# Nanobody recognition of a mixed greasy and charged strand surface on a DUF1488 protein

## The site and the starting design

The target site poses two problems at once. Its strands present tryptophan, valine and other nonpolar side chains, which favor greasy partners, but acidic residues and arginines lie among them, and burying these without a polar or charged partner is costly. A binder must therefore cover the nonpolar surface while answering the charges around it.

The target was the DUF1488 domain-containing protein from Undibacterium arcticum, and the binder was a nanobody, numbered sequentially along its chain. Every structure and binding effect described here was computed, and none has been measured in an experiment.

Target sequence: MDISFPRDIEAHIDPSEGVAFQAIVDGDRVWCVISREALEDHFDLTSSSGQSWVSTFNQNRGRIEEVATRLLERSSGTERLLSTGDF

Starting nanobody sequence: QVQLQESGGGLVQAGGSLRLSCAASGSVSSIYAMGWYRQAPGKEREFVATIRFLGSTDYADSVKGRFTISRDNAKNTVYLQMNSLKPEDTAVYYCAVNLQFPKGLVENVDYWGQGTQVTVSS

Folding the sequences together gives this model.
């Protein structure tokens, strides 16, 4: 399974879920989300502001992408929500 | 490239029900949300309902409690269950795809279906 994370589309807020970002899985673009709770619990998110969510994601993107890779690999691309328990 | 095919429109009496379907094909993994818009004669196209890839939904105030959007991920198909239909629900209903988080604006829709007519008689 070949997984990468393009940067041509900015991460953005899904208010119900968290911060949405893209992966490429075997050549296909796929949406992933890191939950607001995971950002709070593991990455020091201290504000409910949408800008805070995206800046926290961007500051920690490398570690979040490592977790996303493991989730996508173990689920064959079917699990796309990174919850607080995945860290 | 996403192609959309709507079905399920028709004529129904007030108080009745219809279920619309919209199947997506092509580059479906990049779809963030699918939804429905409608356009009555002489009116602007307006938002009805949307469902995002993780299952969260939003509805226009005029349809809340009467319409339910749902999704079958295996078939890349969304459904709009329309109950308690009123004559003011008469419109062409368009399936819509957003490649990013939808804001309910017509100009932000990335792909449109051909539309299906819903007519509610009194």
């Amino acid at each position: 399974m070949d997984i990468s994370f393009p940067r041509d589309i900015e991460a953005h807020i899904d208010p119900s879920e968290g911060v949405a970002f893209q992966a490429i899985v075997d050549g296909d673009r796929v949406w992933c989300v890191i939950s607001r709770e995971a950002l709070e619990d593991h990455f020091d998110l201290t504000s409910s502001s949408g800008q805070s969510w995206v800046s926290t994601f961007n500051q920690n993107r490398g570690r979040i992408e490592e977790v996303a890779t493991r989730l996508l690999e173990r689920s064959s691309g079917t699990e796309r929500l990174l919850s607080t328990g995945d860290f | 490239q996403v192609q959309l095919q709507e079905s399920g429109g028709g004529l129904v009496q007030a108080g009745g029900s219809l279920r619309l379907s919209c199947a997506a094909s092509g580059s479906v993994s990049s779809i963030y949300a699918m939804g429905w818009y409608r356009q009555a004669p002489g009116k602007e196209r307006e938002f009805v309902a949307t469902i995002r890839f993780l299952g969260s939904t939003d509805y226009a105030d005029s349809v809340k409690g009467r319409f339910t959007i749902s999704r079958d991920n295996a078939k890349n198909t969304v459904y709009l269950q329309m109950n308690s239909l009123k004559p003011e629900d008469t419109a062409v209903y368009y399936c819509a795809v957003n490649l990013q988080f939808p804001k309910g604006l017509v100009e932000n829709v990335d792909y449109w279906g051909q539309g299906t007519q819903v007519t509610v008689s009194s």

In the starting model, CDR1 of the binder placed Tyr32 against target His12, Asp14, Ala20 and Trp31, with a hydrogen bond to Asp14. The side chain of binder Ser29 hydrogen-bonded to the backbone of target Arg29, and the backbone of binder Ser30 hydrogen-bonded to target Trp31. In CDR2, Arg52 formed a salt bridge with Asp14, while Phe53 and Leu54 covered nonpolar surface. In CDR3, the backbone of Leu99 bonded to Trp31, beside Gln100 and Phe101. This design was the first template.

## Round 1: Phe53Leu

Phe53 in CDR2 packed against target Trp31, Val33 and Arg80. With the mutation to leucine, predicted binding was reduced, and the template was kept. Leu53 still met Trp31 and Val33 but no longer reached Arg80. The smaller, non-aromatic side chain probably covered this patch less fully.

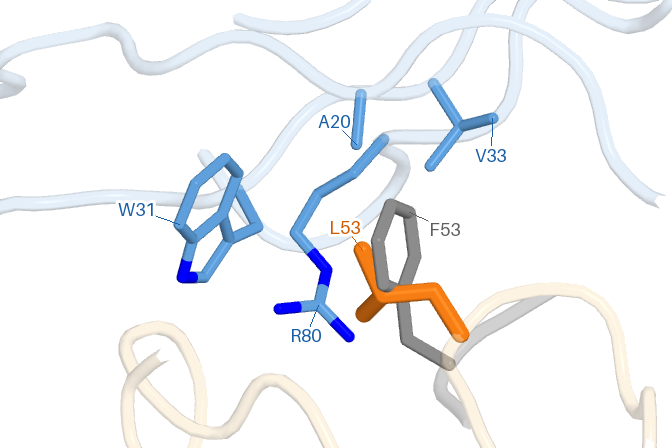
Phe53Leu near target Ala20, Trp31, Val33 and Arg80, with the old side chain in gray, the new one in orange and the target's residues in blue. The close-ups each come from a single predicted structure, whose polar contacts are dashed; some don't hold up in repeat predictions, and the text doesn't count them.

## Round 2: Leu54Phe

Next to it, Leu54 rested on target Glu17, Val33 and Leu81. The mutation kept the side chain nonpolar but made it larger and aromatic. Predicted binding was strongly reduced, and the template stayed the same. The model gave no trustworthy placement for Phe54, so its contacts cannot explain the loss; the added bulk may have fitted poorly in this background.

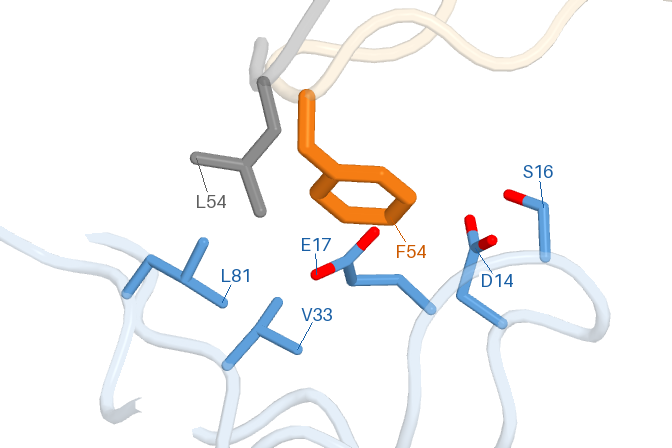
Leu54Phe near target Asp14, Ser16, Glu17, Val33 and Leu81.

## Round 3: Ser29Val

The Ser29 side chain in CDR1 donated or accepted nothing beyond its one hydrogen bond to the backbone of target Arg29. Valine is similar in size but nonpolar. Predicted binding was strongly reduced, so the template was retained. No dependable pose emerged for Val29, but its side chain cannot form a hydrogen bond, which is a likely part of the cause.

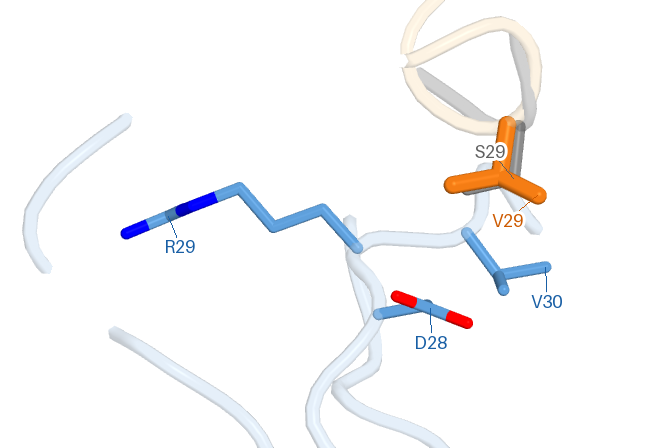
Ser29Val, laid onto the earlier design's pose, near target Asp28, Arg29 and Val30.

## Round 4: Ser29Gly, Ser30Met and Leu54Phe

This round removed the Ser29 side chain, put methionine at position 30, where the serine's backbone bonded to target Trp31, and again replaced Leu54, which covered Glu17, Val33 and Leu81. A strong reduction in predicted binding followed, and the template did not change. None of the three new residues was placed reliably. Glycine, like valine, lacks a side chain able to hydrogen-bond, but the three effects cannot be separated.

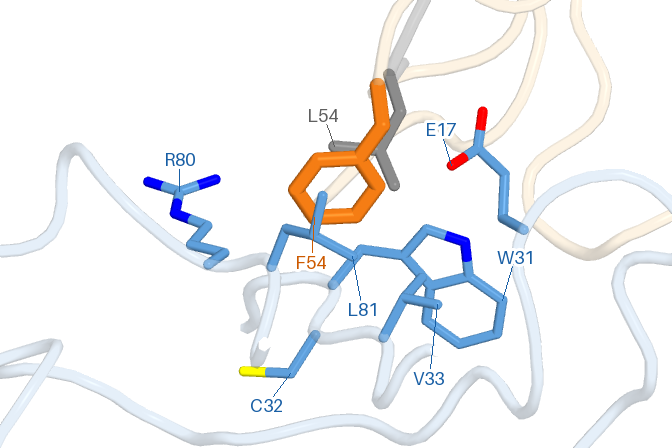
Leu54Phe near target Glu17, Trp31, Cys32, Val33, Arg80 and Leu81.

## Round 5: Leu54Lys

Here Leu54, with its contacts to Glu17, Val33 and Leu81, gave way to a long, positively charged side chain. Glu17 offered a possible charge partner; Val33 and Leu81 did not. Predicted binding was strongly reduced, leaving the template in place. Lys54 had no reliable modelled position. The likely difficulty was placing a charge against nonpolar surface.

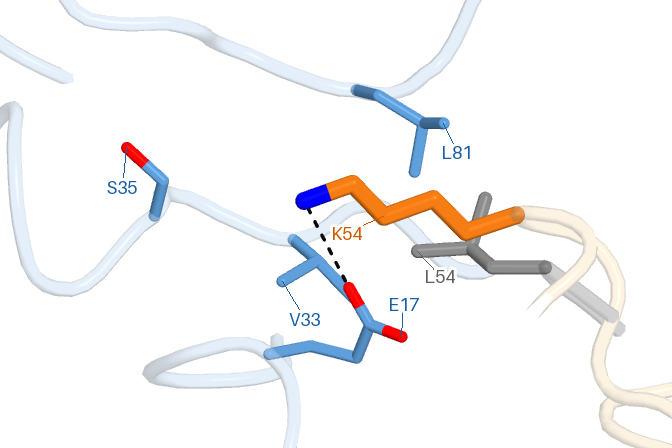
Leu54Lys near target Glu17, Val33, Ser35 and Leu81.

## Round 6: Leu54Phe, Ser56Asn and Phe101Pro

Three template residues changed together: Leu54, on Glu17, Val33 and Leu81; Ser56, hydrogen-bonded to Glu17; and Phe101 in CDR3, which packed on His12, Asp14 and Pro15 and made a backbone hydrogen bond to His12. Predicted binding was improved, and the triple mutant became the template.

Phe54 covered the same three residues as Leu54 had. Asn56 hydrogen-bonded to Glu17 and Ser16, including the backbone of Ser16, while Pro101 packed on His12, Ile13 and Asp14. The additional polar contacts of Asn56 may have helped. Since Leu54Phe alone had fared badly in Round 2, its effect seems to depend on its companions, but no variant showed which of them mattered.

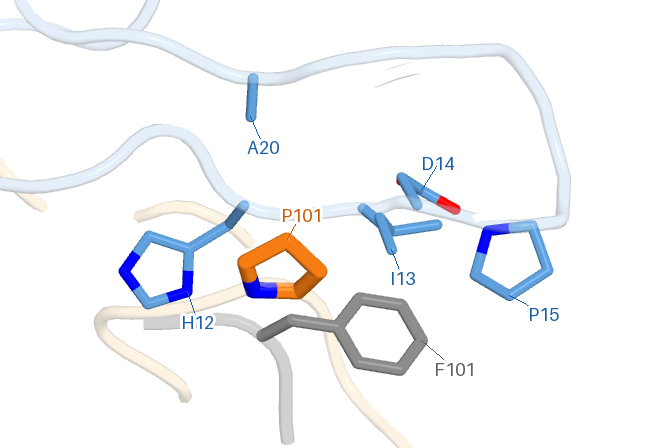
Phe101Pro near target His12, Ile13, Asp14, Pro15 and Ala20.

## Round 7: Ser30Lys, Tyr32Ala and Phe54Ser

In the new template, the Ser30 backbone bonded to Trp31, Tyr32 hydrogen-bonded to Asp14 and packed on Asp14, Ala20, Trp31 and Val33, and Phe54 covered Glu17, Val33 and Leu81. With all three mutated, predicted binding was strongly reduced; the template was unchanged. No new residue had a trustworthy pose. Two aromatic side chains had been replaced by small ones, which probably removed much of the nonpolar cover.

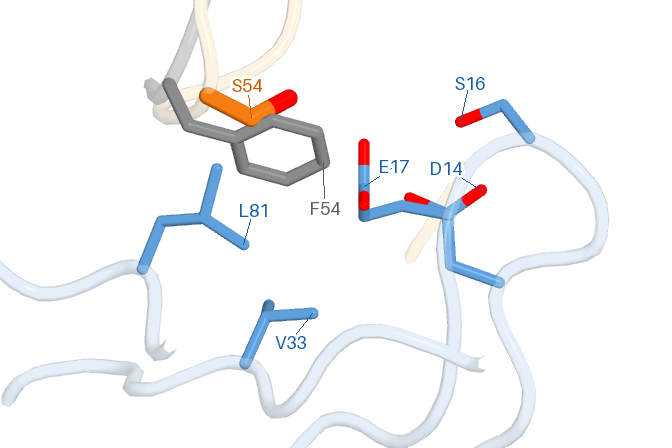
Phe54Ser, laid onto the earlier design's pose, near target Asp14, Ser16, Glu17, Val33 and Leu81.

## Round 8: Ser30Gln, Phe53Asp and Gln100Arg

Ser30 again contributed its backbone bond to Trp31. Phe53 packed on Trp31, Cys32, Val33 and Arg80, and Gln100 in CDR3 touched His12. The combination reduced predicted binding, and the template was kept.

Gln30 preserved the backbone bond and also packed on target Arg29, and binder Arg100 still met His12. Asp53 formed a salt bridge with Arg80 but lost its contacts with Trp31, Cys32 and Val33. One charge pair probably did not repay that lost nonpolar packing, though the mutations were not tested separately.

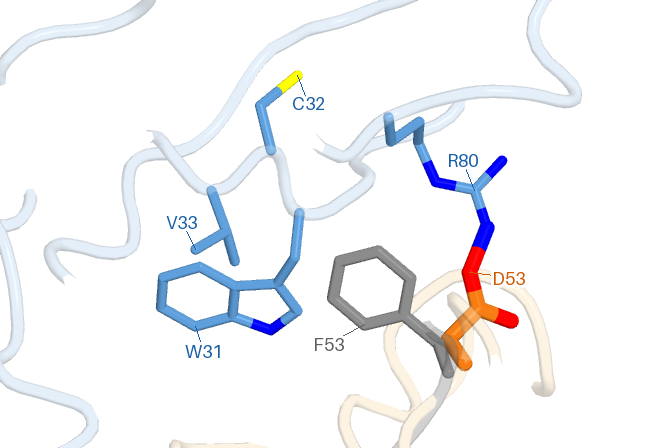
Phe53Asp near target Trp31, Cys32, Val33 and Arg80.

## Round 9: Gln100Met

Gln100 packed only on target His12 in this template. The mutation exchanged its polar side chain for a nonpolar one of similar length. Predicted binding was improved, and the Met100 variant became the template. Met100 packed on Trp31 as well as His12, a plausible benefit of a nonpolar side chain beside an aromatic one. Nearby, Ser29 gained contact with Asp28 and Arg52 with Glu17, while Asn56 lost its bond to the Ser16 backbone.

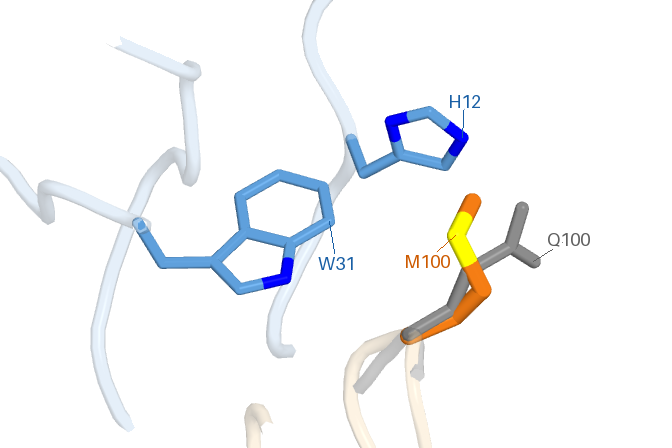
Gln100Met near target His12 and Trp31.

## Round 10: Ser29Arg, Phe54Asn and Asn56Lys

Ser29 now packed on target Asp28 and hydrogen-bonded to the backbone of target Arg29. Phe54 covered Glu17, Val33 and Leu81, and Asn56 both packed on and hydrogen-bonded to Glu17. Once all three were changed, predicted binding was strongly reduced, and the template remained.

The new arginine at binder position 29 formed a salt bridge with Asp28 and packed on Val30, but the bond to the target's backbone was gone. Asn54 kept only a hydrogen bond to Glu17, and Lys56 packed on Ser16 and Glu17. The loss of nonpolar contact with Val33 and Leu81 likely contributed, although its share is unknown.

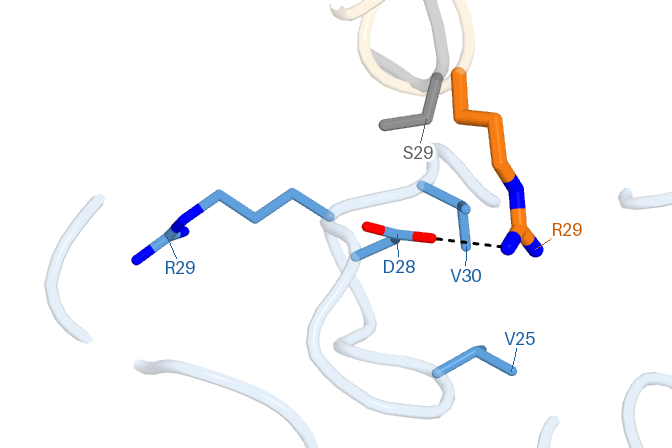
Ser29Arg near target Val25, Asp28, Arg29 and Val30.

## Round 11: Ser29Tyr, Tyr32Ala and Arg52Ser

These mutations affected Ser29, with its contacts to Asp28 and the Arg29 backbone; Tyr32, on Asp14, Ala20, Trp31 and Val33; and Arg52, which formed salt bridges with Asp14 and Glu17 and hydrogen-bonded to Ser16. Predicted binding was strongly reduced, and the template was not replaced. The model placed none of the substitutes with confidence. Serine has no charge to pair with the two acids, a probable contributor alongside the loss of Tyr32.

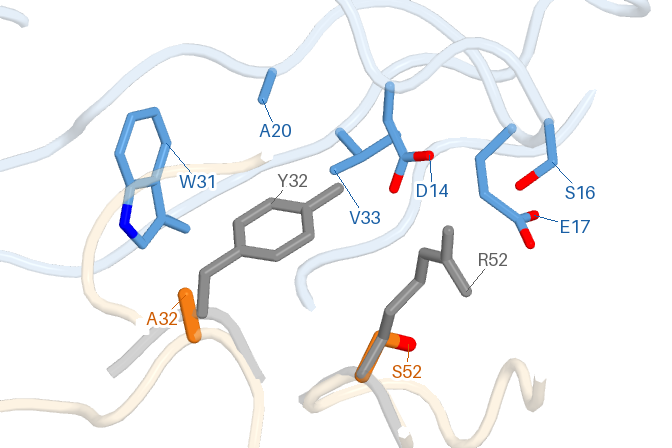
Tyr32Ala and Arg52Ser, laid onto the earlier design's pose, near target Asp14, Ser16, Glu17, Ala20, Trp31 and Val33.

## Round 12: Arg52His, Phe54Lys and Leu99Gln

Arg52 paired with Asp14 and Glu17, Phe54 covered Glu17, Val33 and Leu81, and the backbone of Leu99 bonded to Trp31. Together, the three mutations left predicted binding strongly reduced, and the template stood. Again, the new residues lacked a reliable pose. Lys54 repeated the mismatch between a charge and a nonpolar patch suggested in Round 5, but the other two changes may also have mattered.

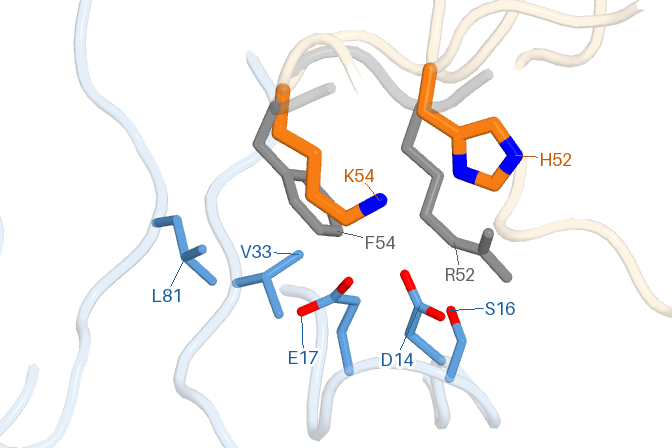
Phe54Lys and Arg52His near target Asp14, Ser16, Glu17, Val33 and Leu81.

## Round 13: Lys103Pro

Lys103 in CDR3 had no lasting contact with the target. Its replacement by proline removed a positive charge. Predicted binding was improved, and the proline variant became the template.

Pro103 itself made only marginal contact with Asp14. Its neighbors changed more: Pro101 gained contacts with Ala20 and Trp31, and Pro102 with Pro15. In exchange, Tyr32 lost Ala20, while Arg52 lost its packing on Asp14 and its bond to Ser16. The benefit may have come through the rest of the loop, but the contacts do not settle the matter.

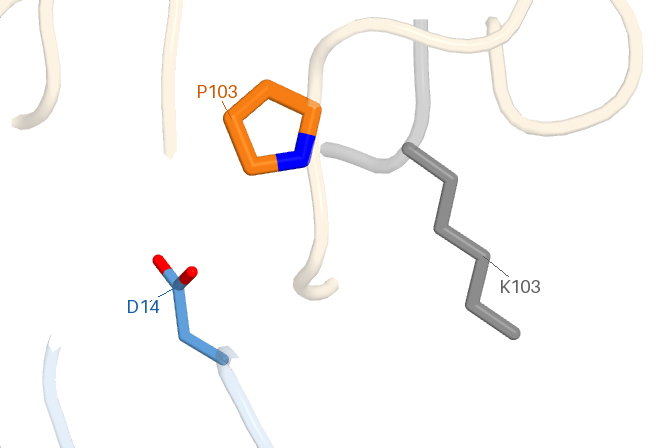
Lys103Pro near target Asp14.

## Round 14: Ser30Glu, Arg52Lys and Pro101Arg

The Ser30 backbone bonded to Trp31, Arg52 formed salt bridges with Asp14 and Glu17, and Pro101 packed on His12, Ile13, Asp14, Ala20 and Trp31. Changing them together strongly reduced predicted binding, so the template was preserved. No dependable contacts were available for the new residues. Lys52 retained a positive charge, but Arg101 brought one to a largely nonpolar contact area, which may have been unfavorable.

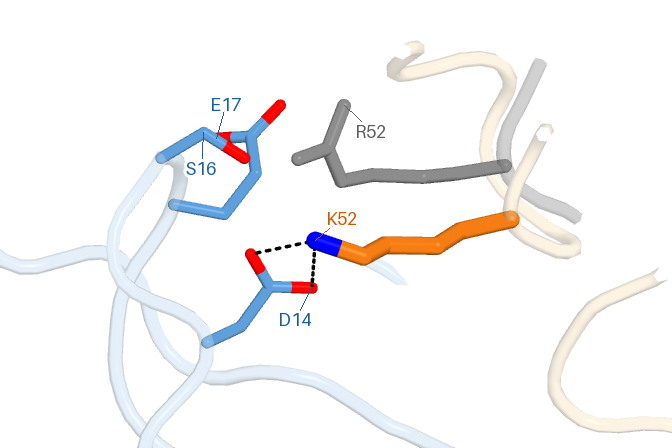
Arg52Lys near target Asp14, Ser16 and Glu17.

## Round 15: Ser29Asn, Phe54Leu and Pro103Thr

This round altered Ser29, bonded to the backbone of target Arg29; Phe54, on Glu17, Val33 and Leu81; and Pro103, at the margin of Asp14. Predicted binding was strongly reduced, and the template was kept. Asn29 had only faint contact with Asp28, Arg29 and Val30. Leu54 kept Val33 and Leu81 but lost Glu17, and Thr103 had no stable contact. Pro101 also lost Ala20 and Trp31. The smaller Leu54 probably gave less cover, but the individual contributions remain unresolved.

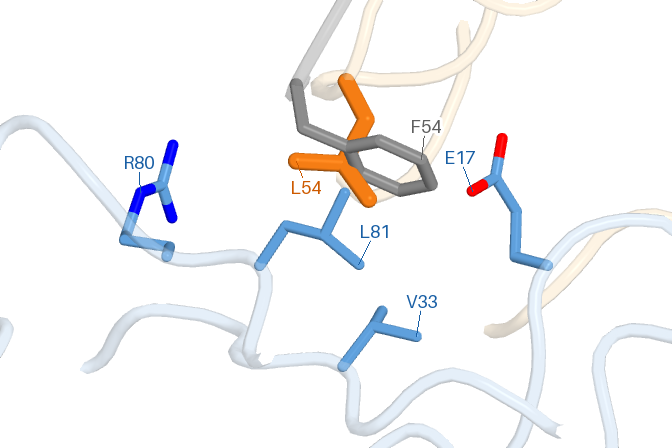
Phe54Leu near target Glu17, Val33, Arg80 and Leu81.

## Round 16: Phe53Leu, Phe54Trp and Asn56Phe

Phe53 packed on Trp31, Cys32, Val33 and Arg80, Phe54 on Glu17, Val33 and Leu81, and Asn56 hydrogen-bonded to and packed on Glu17. The joint change strongly reduced predicted binding, and the template was retained.

Trp54 kept all of Phe54's contacts and added a hydrogen bond to Glu17. Leu53, however, touched only Arg80, and Phe56 packed on Ser16 and Glu17 without a hydrogen bond. Lost aromatic cover at position 53 was a likely factor, in keeping with Round 1.

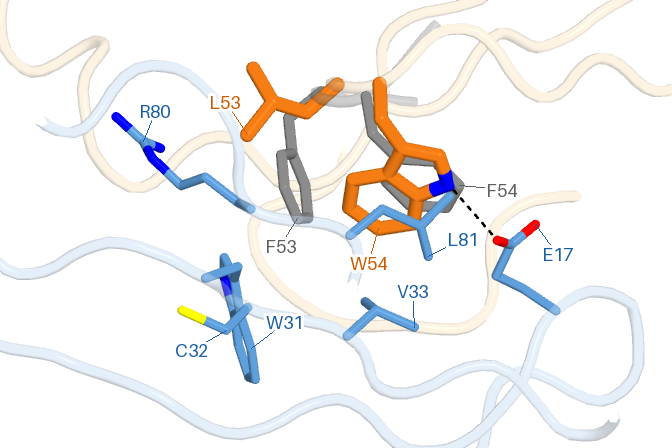
Phe54Trp and Phe53Leu near target Glu17, Trp31, Cys32, Val33, Arg80 and Leu81.

## The final design

The best design was the template from Round 13. It differed from the start by Leu54Phe, Ser56Asn, Gln100Met, Phe101Pro and Lys103Pro, and its predicted binding was strongly improved over the starting design.

Final nanobody sequence: QVQLQESGGGLVQAGGSLRLSCAASGSVSSIYAMGWYRQAPGKEREFVATIRFFGNTDYADSVKGRFTISRDNAKNTVYLQMNSLKPEDTAVYYCAVNLMPPPGLVENVDYWGQGTQVTVSS

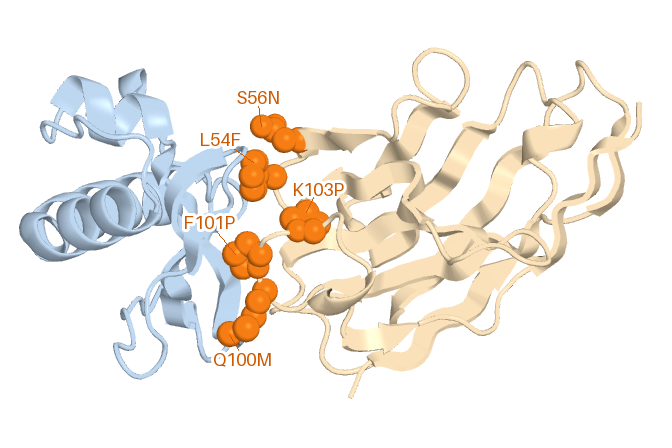
The whole final complex, with the target in pale blue, the binder in pale orange and the side chains that differ from the start as orange spheres.

## What this target wants from a binder

The predictions favored an aromatic, nonpolar core in CDR2. Phe53 covered Trp31, Cys32, Val33 and Arg80; leucine was worse there on its own, and aspartate was worse in company. Position 54 called for a nonpolar side chain against Val33 and Leu81. Phenylalanine served in the final background but not alone in the starting one, so its neighbors matter. Lysine failed there by itself, and serine and asparagine appeared only in losing combinations.

Around that core, polar groups needed partners. Arg52 answered Asp14 and Glu17, and every round that replaced it lost predicted binding, always with other changes present. Asn56 suited Glu17, with the same caution. Position 29 favored a small side chain able to hydrogen-bond to the backbone of target Arg29: valine alone was strongly unfavorable, and larger or absent side chains fared no better in combination. Tyr32 joined nonpolar packing to a hydrogen bond with Asp14, and its loss to alanine was never favorable, though never tested alone.

In CDR3, the clearest single gains were Met100, beside His12 and Trp31, and Pro103, whose benefit its own contacts hardly explain. Pro101 fitted the surface from His12 to Trp31, but its separate value is unproven. Ser30 and Leu99 contributed through their backbones, so their side chains may be less critical; even so, no substitution at either was part of an improvement. Overall, the predictions advise against placing charge on the Trp31, Val33 and Leu81 surface, trimming its aromatic cover, or leaving Asp14 and Glu17 without polar or charged partners.